A tyrosine, set between two glutamates along a β-strand, marks the binding site on the FAS1-like dehydratase domain-containing protein from Alkalihalophilus.

Target sequence: MRINRSHNYTPFKIEQGKVREFARSLGLTNPIYYDQQAAIEKEYRGVVAPPTFATVIDYTNQRDIYQFFKELNLSPQHVLHGELEYEYVRDMFSGDTISAEVTLEREVVKQKKTFYYTKTIYHNQFGELVLIARSTIIDIKGGGHES

Starting minibinder, 64 residues: MIRMLRLIFPNLTEKQIKKLKKLGEEYAKKNNVDVDIEVKGKSIDFTSKDVKGLMSMDDDDFKR

Modelled complex:
């Protein structure tokens, strides 16, 4: 088990504008996704990030994800994403600062391919767990050196 | 490219999960994404039917 290969993401602040854009793309109509006053009246600390907002977070953290691949000697052009799992543990809100750490949990070599199993743990500014992501990453060059 | 995406929502109701499934179906149709979408309890699983896509990436090993 390789538990000492990890990378801390640059903290990401959830912006109300991004929450609104994402909620609109999903066709959500509840004001808690759009209007801060409506959210505060429901005792939320900001507009509510909709379910599946993790895709916005991962896009924003793209640089950190690629840096982690680089530390594993992976070339993005030779990497496939096999499986991806998100567990939405706790609501996130505009104004939250989300920190994350990706860890390589397992590496398996099978005939010219290396399978990497990663786990990413996300916390808000209060240290509360909000999201868990698990990913299978496949290097079709067998984990060989790339430059 | 993801062959399977699983979204787990321990704190959502069945009604909310069904709405999310419908949104996923609409997104897939709008973007011409060929996926199977299945609700399993508190999760929504999106499975790609393109198994040959993964096999074609194996052929790239010969080109390097």
């Amino acid at each position: 088990m390789r538990i000492n290969r990890s990378h801390n993401y640059t903290p990401f602040k959830i912006e109300q504008g991004k929450v609104r854009e994402f909620a609109r793309s999903l066709g959500l109509t509840n004001p808690i996704y759009y209007d801060q006053q409506a959210a505060i009246e429901k005792e939320y600390r900001g507009v509510v990030a909709p379910p599946t907002f993790a895709t916005v977070i991962d896009y924003t953290n793209q640089r950190d994800i690629y840096q982690f691949f680089k530390e594993l000697n992976l070339s993005p052009q030779h990497v496939l994403h096999g499986e991806l799992e998100y567990e939405y543990v706790r609501d996130m809100f505009s104004g939250d600062t989300i920190s994350a750490e990706v860890t390589l949990e397992r590496e398996v070599v099978k005939q010219k391919k290396t399978f990497y199993y990663t786990k990413t743990i996300y916390h808000n500014q209060f240290g509360e767990l909000v999201l868990i992501a698990r990913s299978t990453i496949i290097d079709i060059k067998g984990g060989g050196h790339e430059s | 490219m993801i062959r399977m995406l699983r979204l787990i929502f321990p704190n959502l109701t069945e009604k909310q999960i069904k709405k999310l499934k419908k949104l996923g179906e609409e997104y897939a149709k709008k973007n011409n994404v060929d996926v199977d979408i299945e609700v399993k309890g508190k999760s929504i699983d999106f499975t790609s039917k393109d198994v040959k896509g993964l096999m074609s990436m194996d052929d790239d090993d010969f080109k390097r």

That tyrosine is Y86. The binder's first strand pairs with the target backbone at G82, L84, Y86 and Y88. Binder L5 and L7 rest against Y86, while binder R6 forms a salt bridge with target E85. All structures and binding outcomes here are computed, not measured.

## Variant 1: M4Q/D60E

M4Q/D60E leaves predicted binding about the same. The pose shifts, and binder Q4 loses methionine's packing against target E83 but keeps the backbone hydrogen bonds to G82 and L84, which need no particular side chain. Neither acid at binder position 60 holds a contact. The starting design remains the running best.

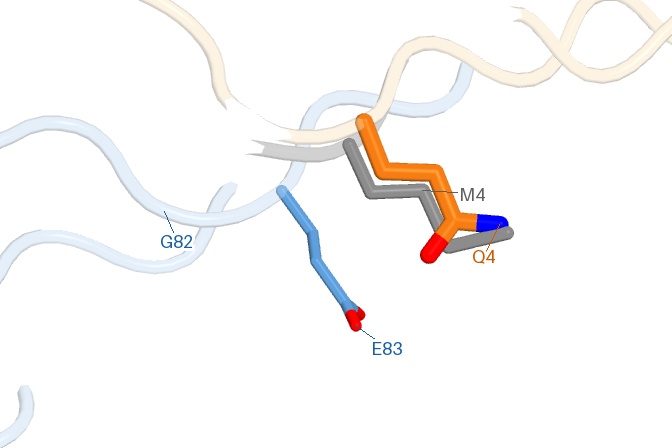
M4Q beside target G82 and E83, with the old side chain gray, the new one orange and target residues blue. Throughout, dashed lines are the polar contacts of just the one model drawn; the discussion ignores those that don't recur across predictions.

## Variant 2: R3E/K49Y

R3E/K49Y ranks far higher and becomes the running best. The mutated sites do not explain why: binder E3 keeps the backbone bond to target G82, and position 49 has no lasting contact before or after. The pose shifts, however. Binder M55 now packs against target F22 and T52, and binder D60 pairs with target K42, while binder N11 and L20 release target V89 and P51. The methionine's new hydrophobic packing may contribute.

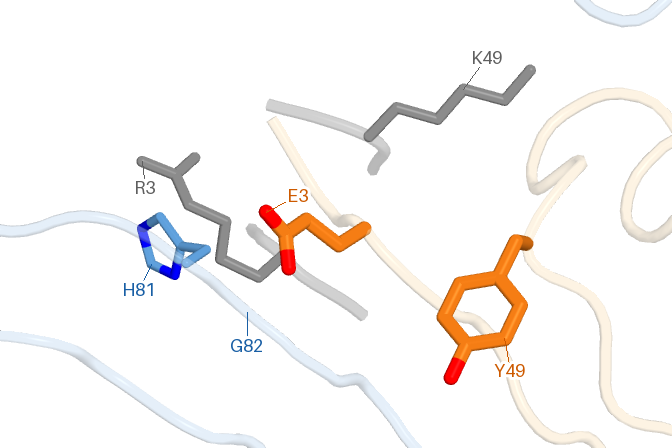
R3E/K49Y, with target H81 and G82.

## Variant 3: M1S/L5Q/I8Q/S56I

With M1S/L5Q/I8Q/S56I, predicted binding is much weaker. Binder L5 lay against target L84 and Y86, whereas Q5 only grazes L84, and binder I56 loses serine's hydrogen bond to the target L26 backbone. Binder Q8 adds a hydrogen bond to target E85, and position 1 stays peripheral. The shifted pose also parts binder I2, E3 and M55 from target L84, G82 and F22, respectively. These losses probably outweigh the added bond.

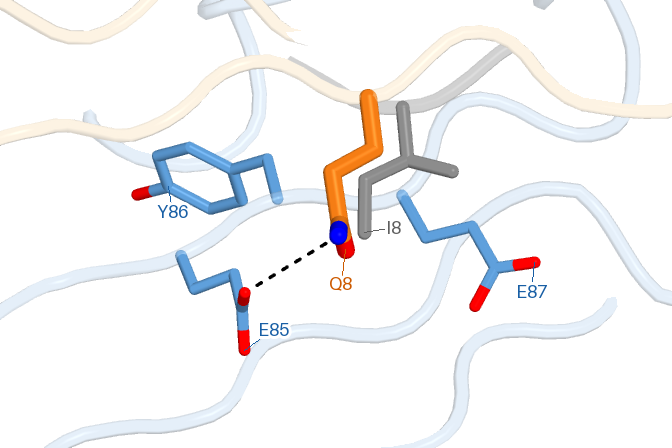
I8Q, with target E85, Y86 and E87.

## Variant 4: L5F/R6L/I8D/M55S

L5F/R6L/I8D/M55S is computed to be highly unfavorable. No reliable pose emerges, so any explanation is inferred from the old contacts. Binder L6 cannot form a salt bridge with target E85, and binder D8 would put negative charge beside target E85 and E87. Serine would also offer far less surface than binder M55 to target F22, L26 and T52.

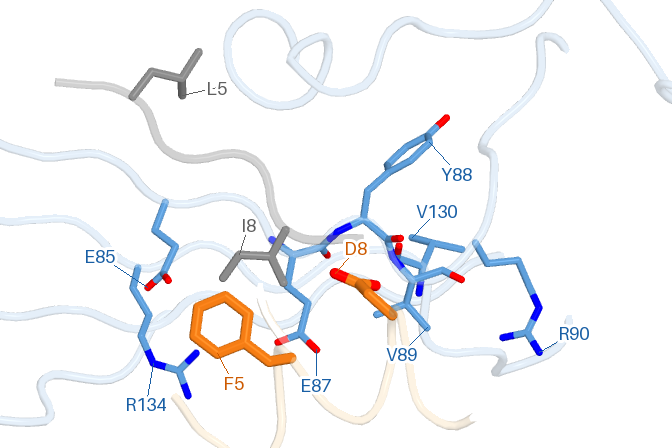
I8D and L5F laid onto the earlier design's pose, with target residues including E85, E87 and Y88.

## Variant 5: L5Q/L7A/F9L/D58E

L5Q/L7A/F9L/D58E ranks far lower, and its placement on the target is uncertain. Binder L5, L7 and F9 had together covered target L84, Y86 and Y88, while binder D58 only brushed target N30 and Y33. Making that strand face smaller and more polar plausibly removes too much hydrophobic packing at once.

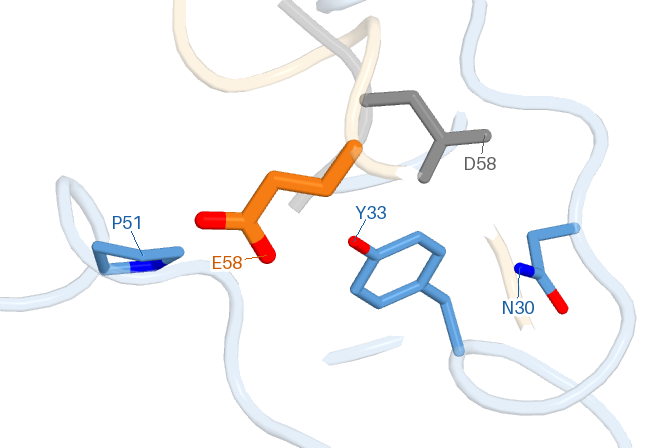
D58E, with target N30, Y33 and P51.

## Variant 6: L20R/D60I

L20R/D60I gives much higher predicted affinity, and both mutations join the running best. Neither new side chain touches the target consistently, and the salt bridge from binder D60 to target K42 disappears. Elsewhere, binder D58 gains hydrogen bonds to target T29, and binder E3 settles against target G82. The benefit may be indirect and cannot be assigned to either mutation.

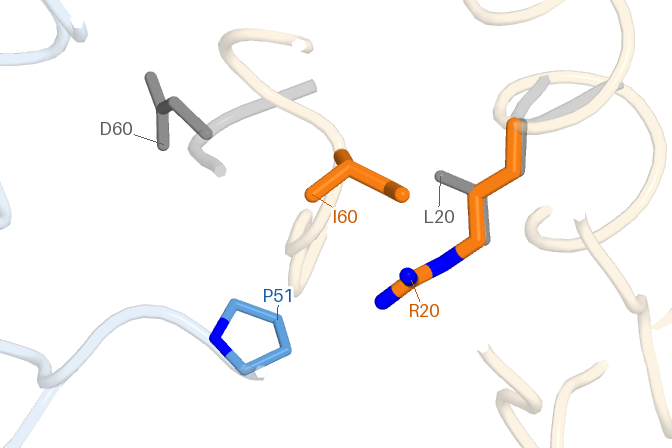
D60I and L20R with target P51, the old binder laid onto the new pose.

## Variant 7: I2T/E3N/M4R/L5M

I2T/E3N/M4R/L5M is expected to hurt badly. Binder R4 gains a salt bridge to target E85, but backbone pairing with G82 is lost. Binder T2 gives up packing against target L84, and M5 only skims the surface leucine covered. As the pose shifts, binder D58 finds new partners, while F9 leaves target P51 and P10 leaves target Y88 and V89. The added charge pair apparently cannot compensate for a loosened strand.

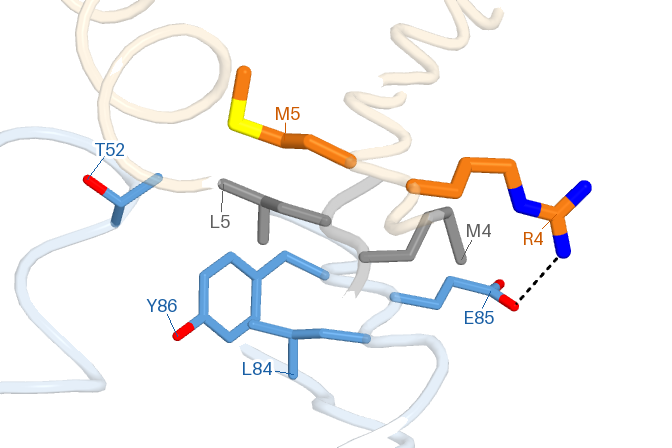
M4R and L5M with target T52, L84, E85 and Y86, the old binder laid onto the new pose.

## Variant 8: K19R/A28I

K19R/A28I ranks level with the running best and is not kept. Both positions lie in the binder's first helix, without stable target contacts before or after. Binder F62 gains packing against target P51 as binder P10 loses it against target V89, perhaps an even trade.

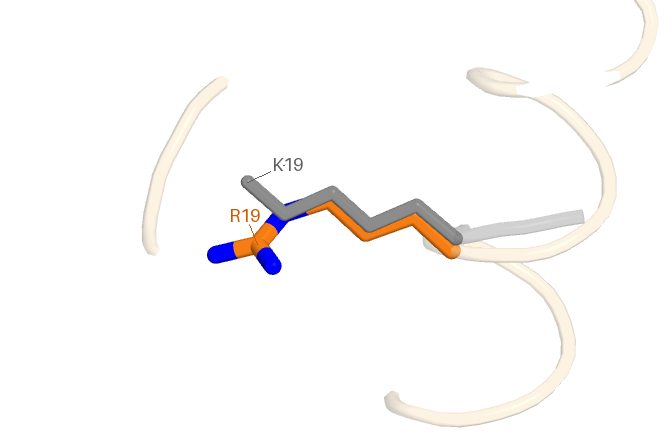
K19R, with no target residue close enough to draw.

## Variant 9: Y27W/V33I/D45E/K63R

Predicted binding is stronger with Y27W/V33I/D45E/K63R, which becomes the running best. Of these binder positions, only 63, in the third helix, engages the target. Lysine there contacted target E43 and Y44, whereas arginine forms a salt bridge with D91, whose carboxylate suits its guanidinium group. Binder D58 also moves from target T29 to Y33, binder D59 meets target P51, and binder S56 loses its bond to target L26. The salt bridge is a plausible contributor, though K63R is not tested alone.

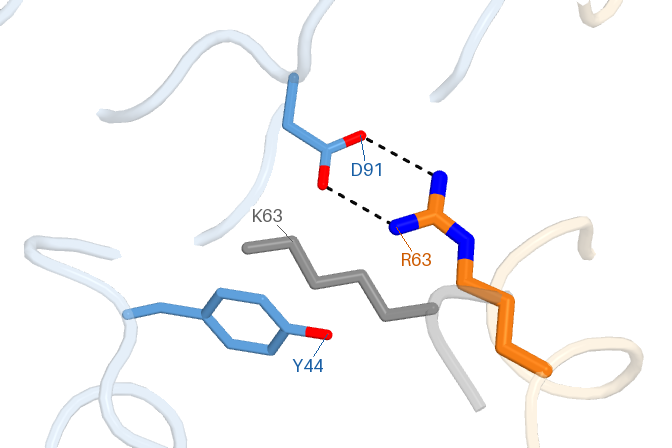
K63R with target Y44 and D91, the old binder laid onto the new pose.

## Variant 10: K19R/G24A/A28I/K52A

K19R/G24A/A28I/K52A is computed to be neutral and is set aside. None of these helical binder positions engages the target in either form. Binder D58 rearranges against target Y33, P50 and P51 while binder D59 leaves P51, suggesting that this region has comparable alternative arrangements.

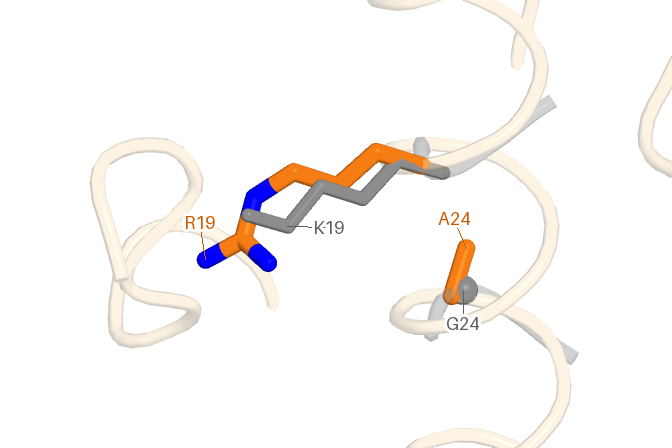
K19R and G24A, with no target residue near enough to show.

## Variant 11: L5N/I8V

L5N/I8V leaves predicted affinity essentially unchanged, so the running best stands. Binder V8, β-branched like isoleucine, preserves the packing against target E85 and E87 and the backbone pairing. Binder N5 exchanges leucine's contacts for packing against target E83 and hydrogen bonds to the L84 backbone. Although pairing with target G82 is lost, binder M4 now covers target T52, L84 and Y86, possibly taking over leucine's role.

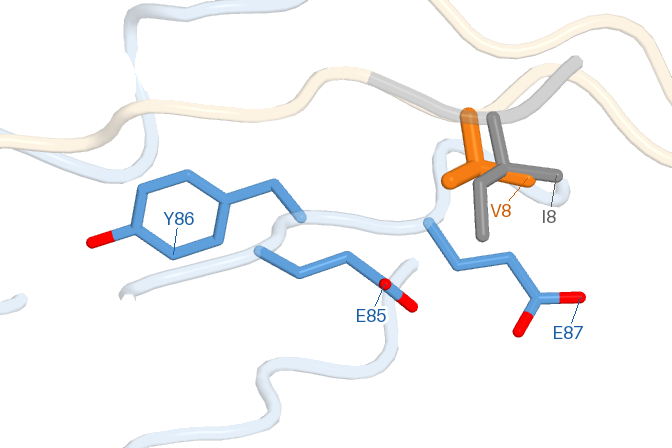
I8V, with target E85, Y86 and E87.

## Variant 12: R6Y/D58I

Predicted affinity is far lower for R6Y/D58I. Binder Y6 retains the backbone pairing and hydrogen-bonds to target E83, but the salt bridge to E85 is gone. Binder I58 packs against target P51, giving up aspartate's hydrogen bond and packing with Y33. Binder M4 and M55 lose contacts too. Removing a positive charge from beside this acidic strand is a likely cost, but either mutation could be responsible.

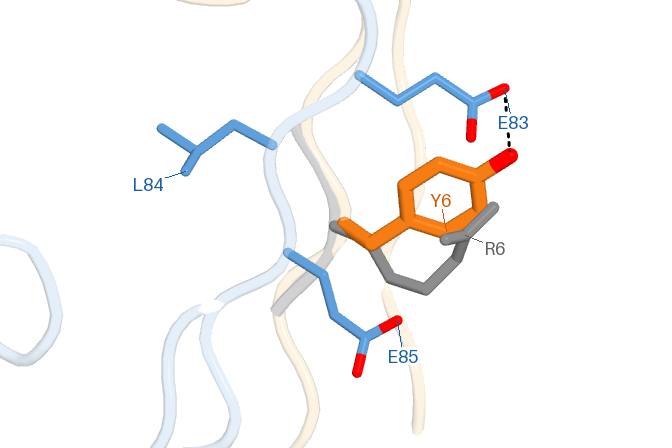
R6Y, with target E83, L84 and E85.

## Variant 13: I2E/E3D

I2E/E3D is expected neither to help nor to hurt and is not carried forward. Binder E2 still lies against target L84 and also reaches H81, while binder D3 keeps its contacts with target G82. Binder M4 loses its bond to G82. This terminal loop appears tolerant of acidic side chains.

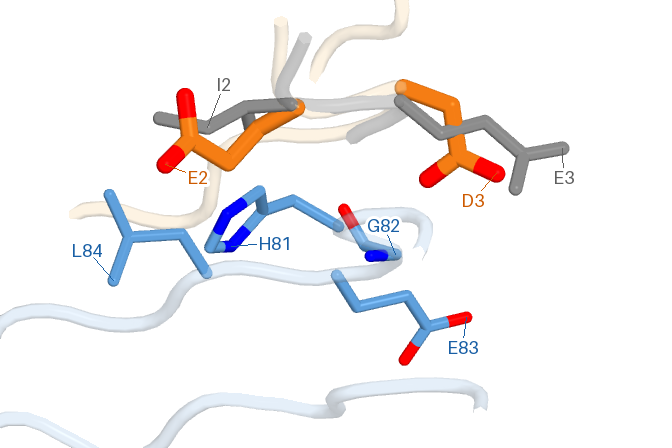
E3D and I2E, with target H81, G82, E83 and L84.

## Variant 14: E3R/F62L

E3R/F62L ranks about the same, leaving the running best in place. Binder R3 contacts target G82 as glutamate did, and position 62 has no regular partner either way. Binder I60 gains target N30 as binder M4 loses its bond to G82. This reversal cautions against crediting variant 2's gain to the charge at position 3.

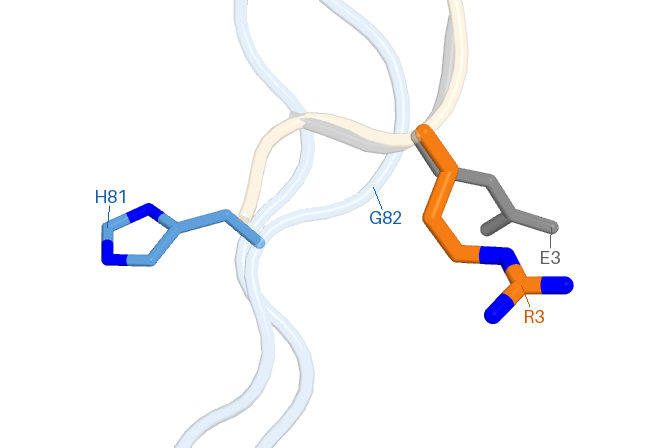
E3R, with target H81 and G82.

## Variant 15: F9M/M55Q/S56E/D58E

Predicted binding holds steady with F9M/M55Q/S56E/D58E, and the variant is not adopted. Binder M9 loses most of phenylalanine's contact with target P51 and Y88, and binder I60 leaves target I32 and Y33. Binder Q55 loses target F22 but stays against L26 and T52, and position 56 remains marginal. Binder Q55 and E58 both hydrogen-bond to target T52, which may offset the lost packing.

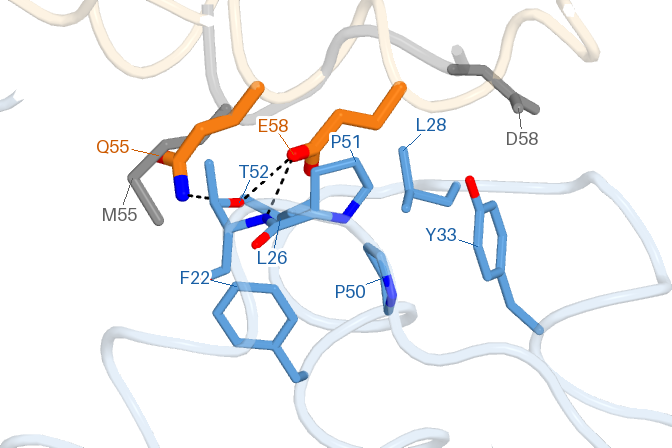
D58E and M55Q, with target residues including F22, L26, Y33, P51 and T52.

## Variant 16: R6Q/F9M/M55L/D59E

R6Q/F9M/M55L/D59E ranks lower than the running best. Binder Q6 keeps the backbone pairing and packing but lacks the charge for a salt bridge with target E85. Binder M9 and E59 lose target P51, and binder L55 retains target T52 without F22 or L26. Lost charge pairing and reduced packing may both contribute.

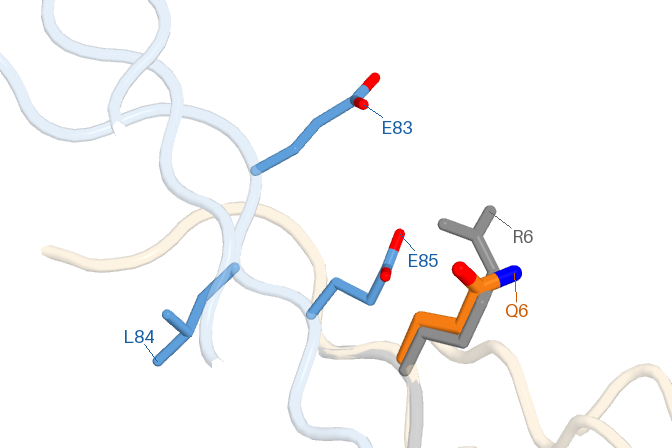
R6Q, with target E83, L84 and E85.

## What the target wants

The best design overall is variant 9, which ranks far above the start and has a confidently predicted interface. It carries R3E/L20R/Y27W/V33I/D45E/K49Y/D60I/K63R.

Final sequence: MIEMLRLIFPNLTEKQIKKRKKLGEEWAKKNNIDVDIEVKGKSIEFTSYDVKGLMSMDDIDFRR

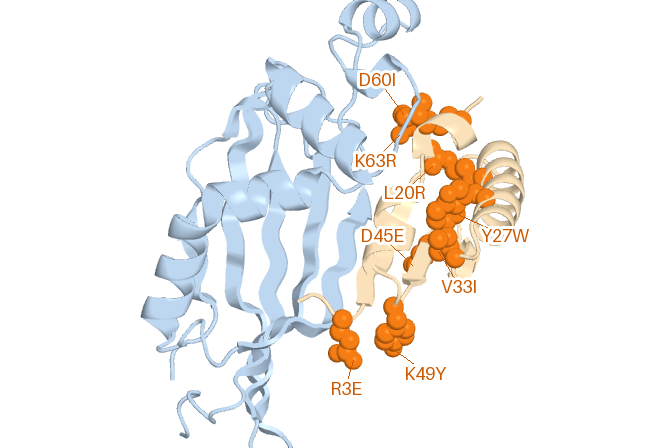
The final complex, with the target pale blue, the binder pale orange and side chains that differ from the start as orange spheres.

The predictions favor a binder strand, positions 4 to 10, paired with target G82 through Y88. Hydrophobic side chains at binder positions 5, 7 and 9 cover target L84, Y86 and Y88, and isoleucine or valine suits position 8. Arginine appears preferred at binder position 6, opposite target E85: every variant replacing it ranks lower, although each carries other mutations.

A second patch comes from the binder's C-terminal region. It favors methionine at 55 against target F22, L26 and T52, with glutamine tolerated in one combination, and an acidic hydrogen-bonding residue at 58 near target Y33. The best design also places binder I60 against target I32 and Y33, binder D61 by target N30, and binder R63 opposite target D91. The large gains accompany new contacts at unmutated positions, so the whole interface deserves inspection after each change.

The predictions disfavor removing the positive charge at binder position 6 and, more tentatively, placing an acid at 8. They also disfavor stripping hydrophobic packing from the strand unless other contacts can take its place.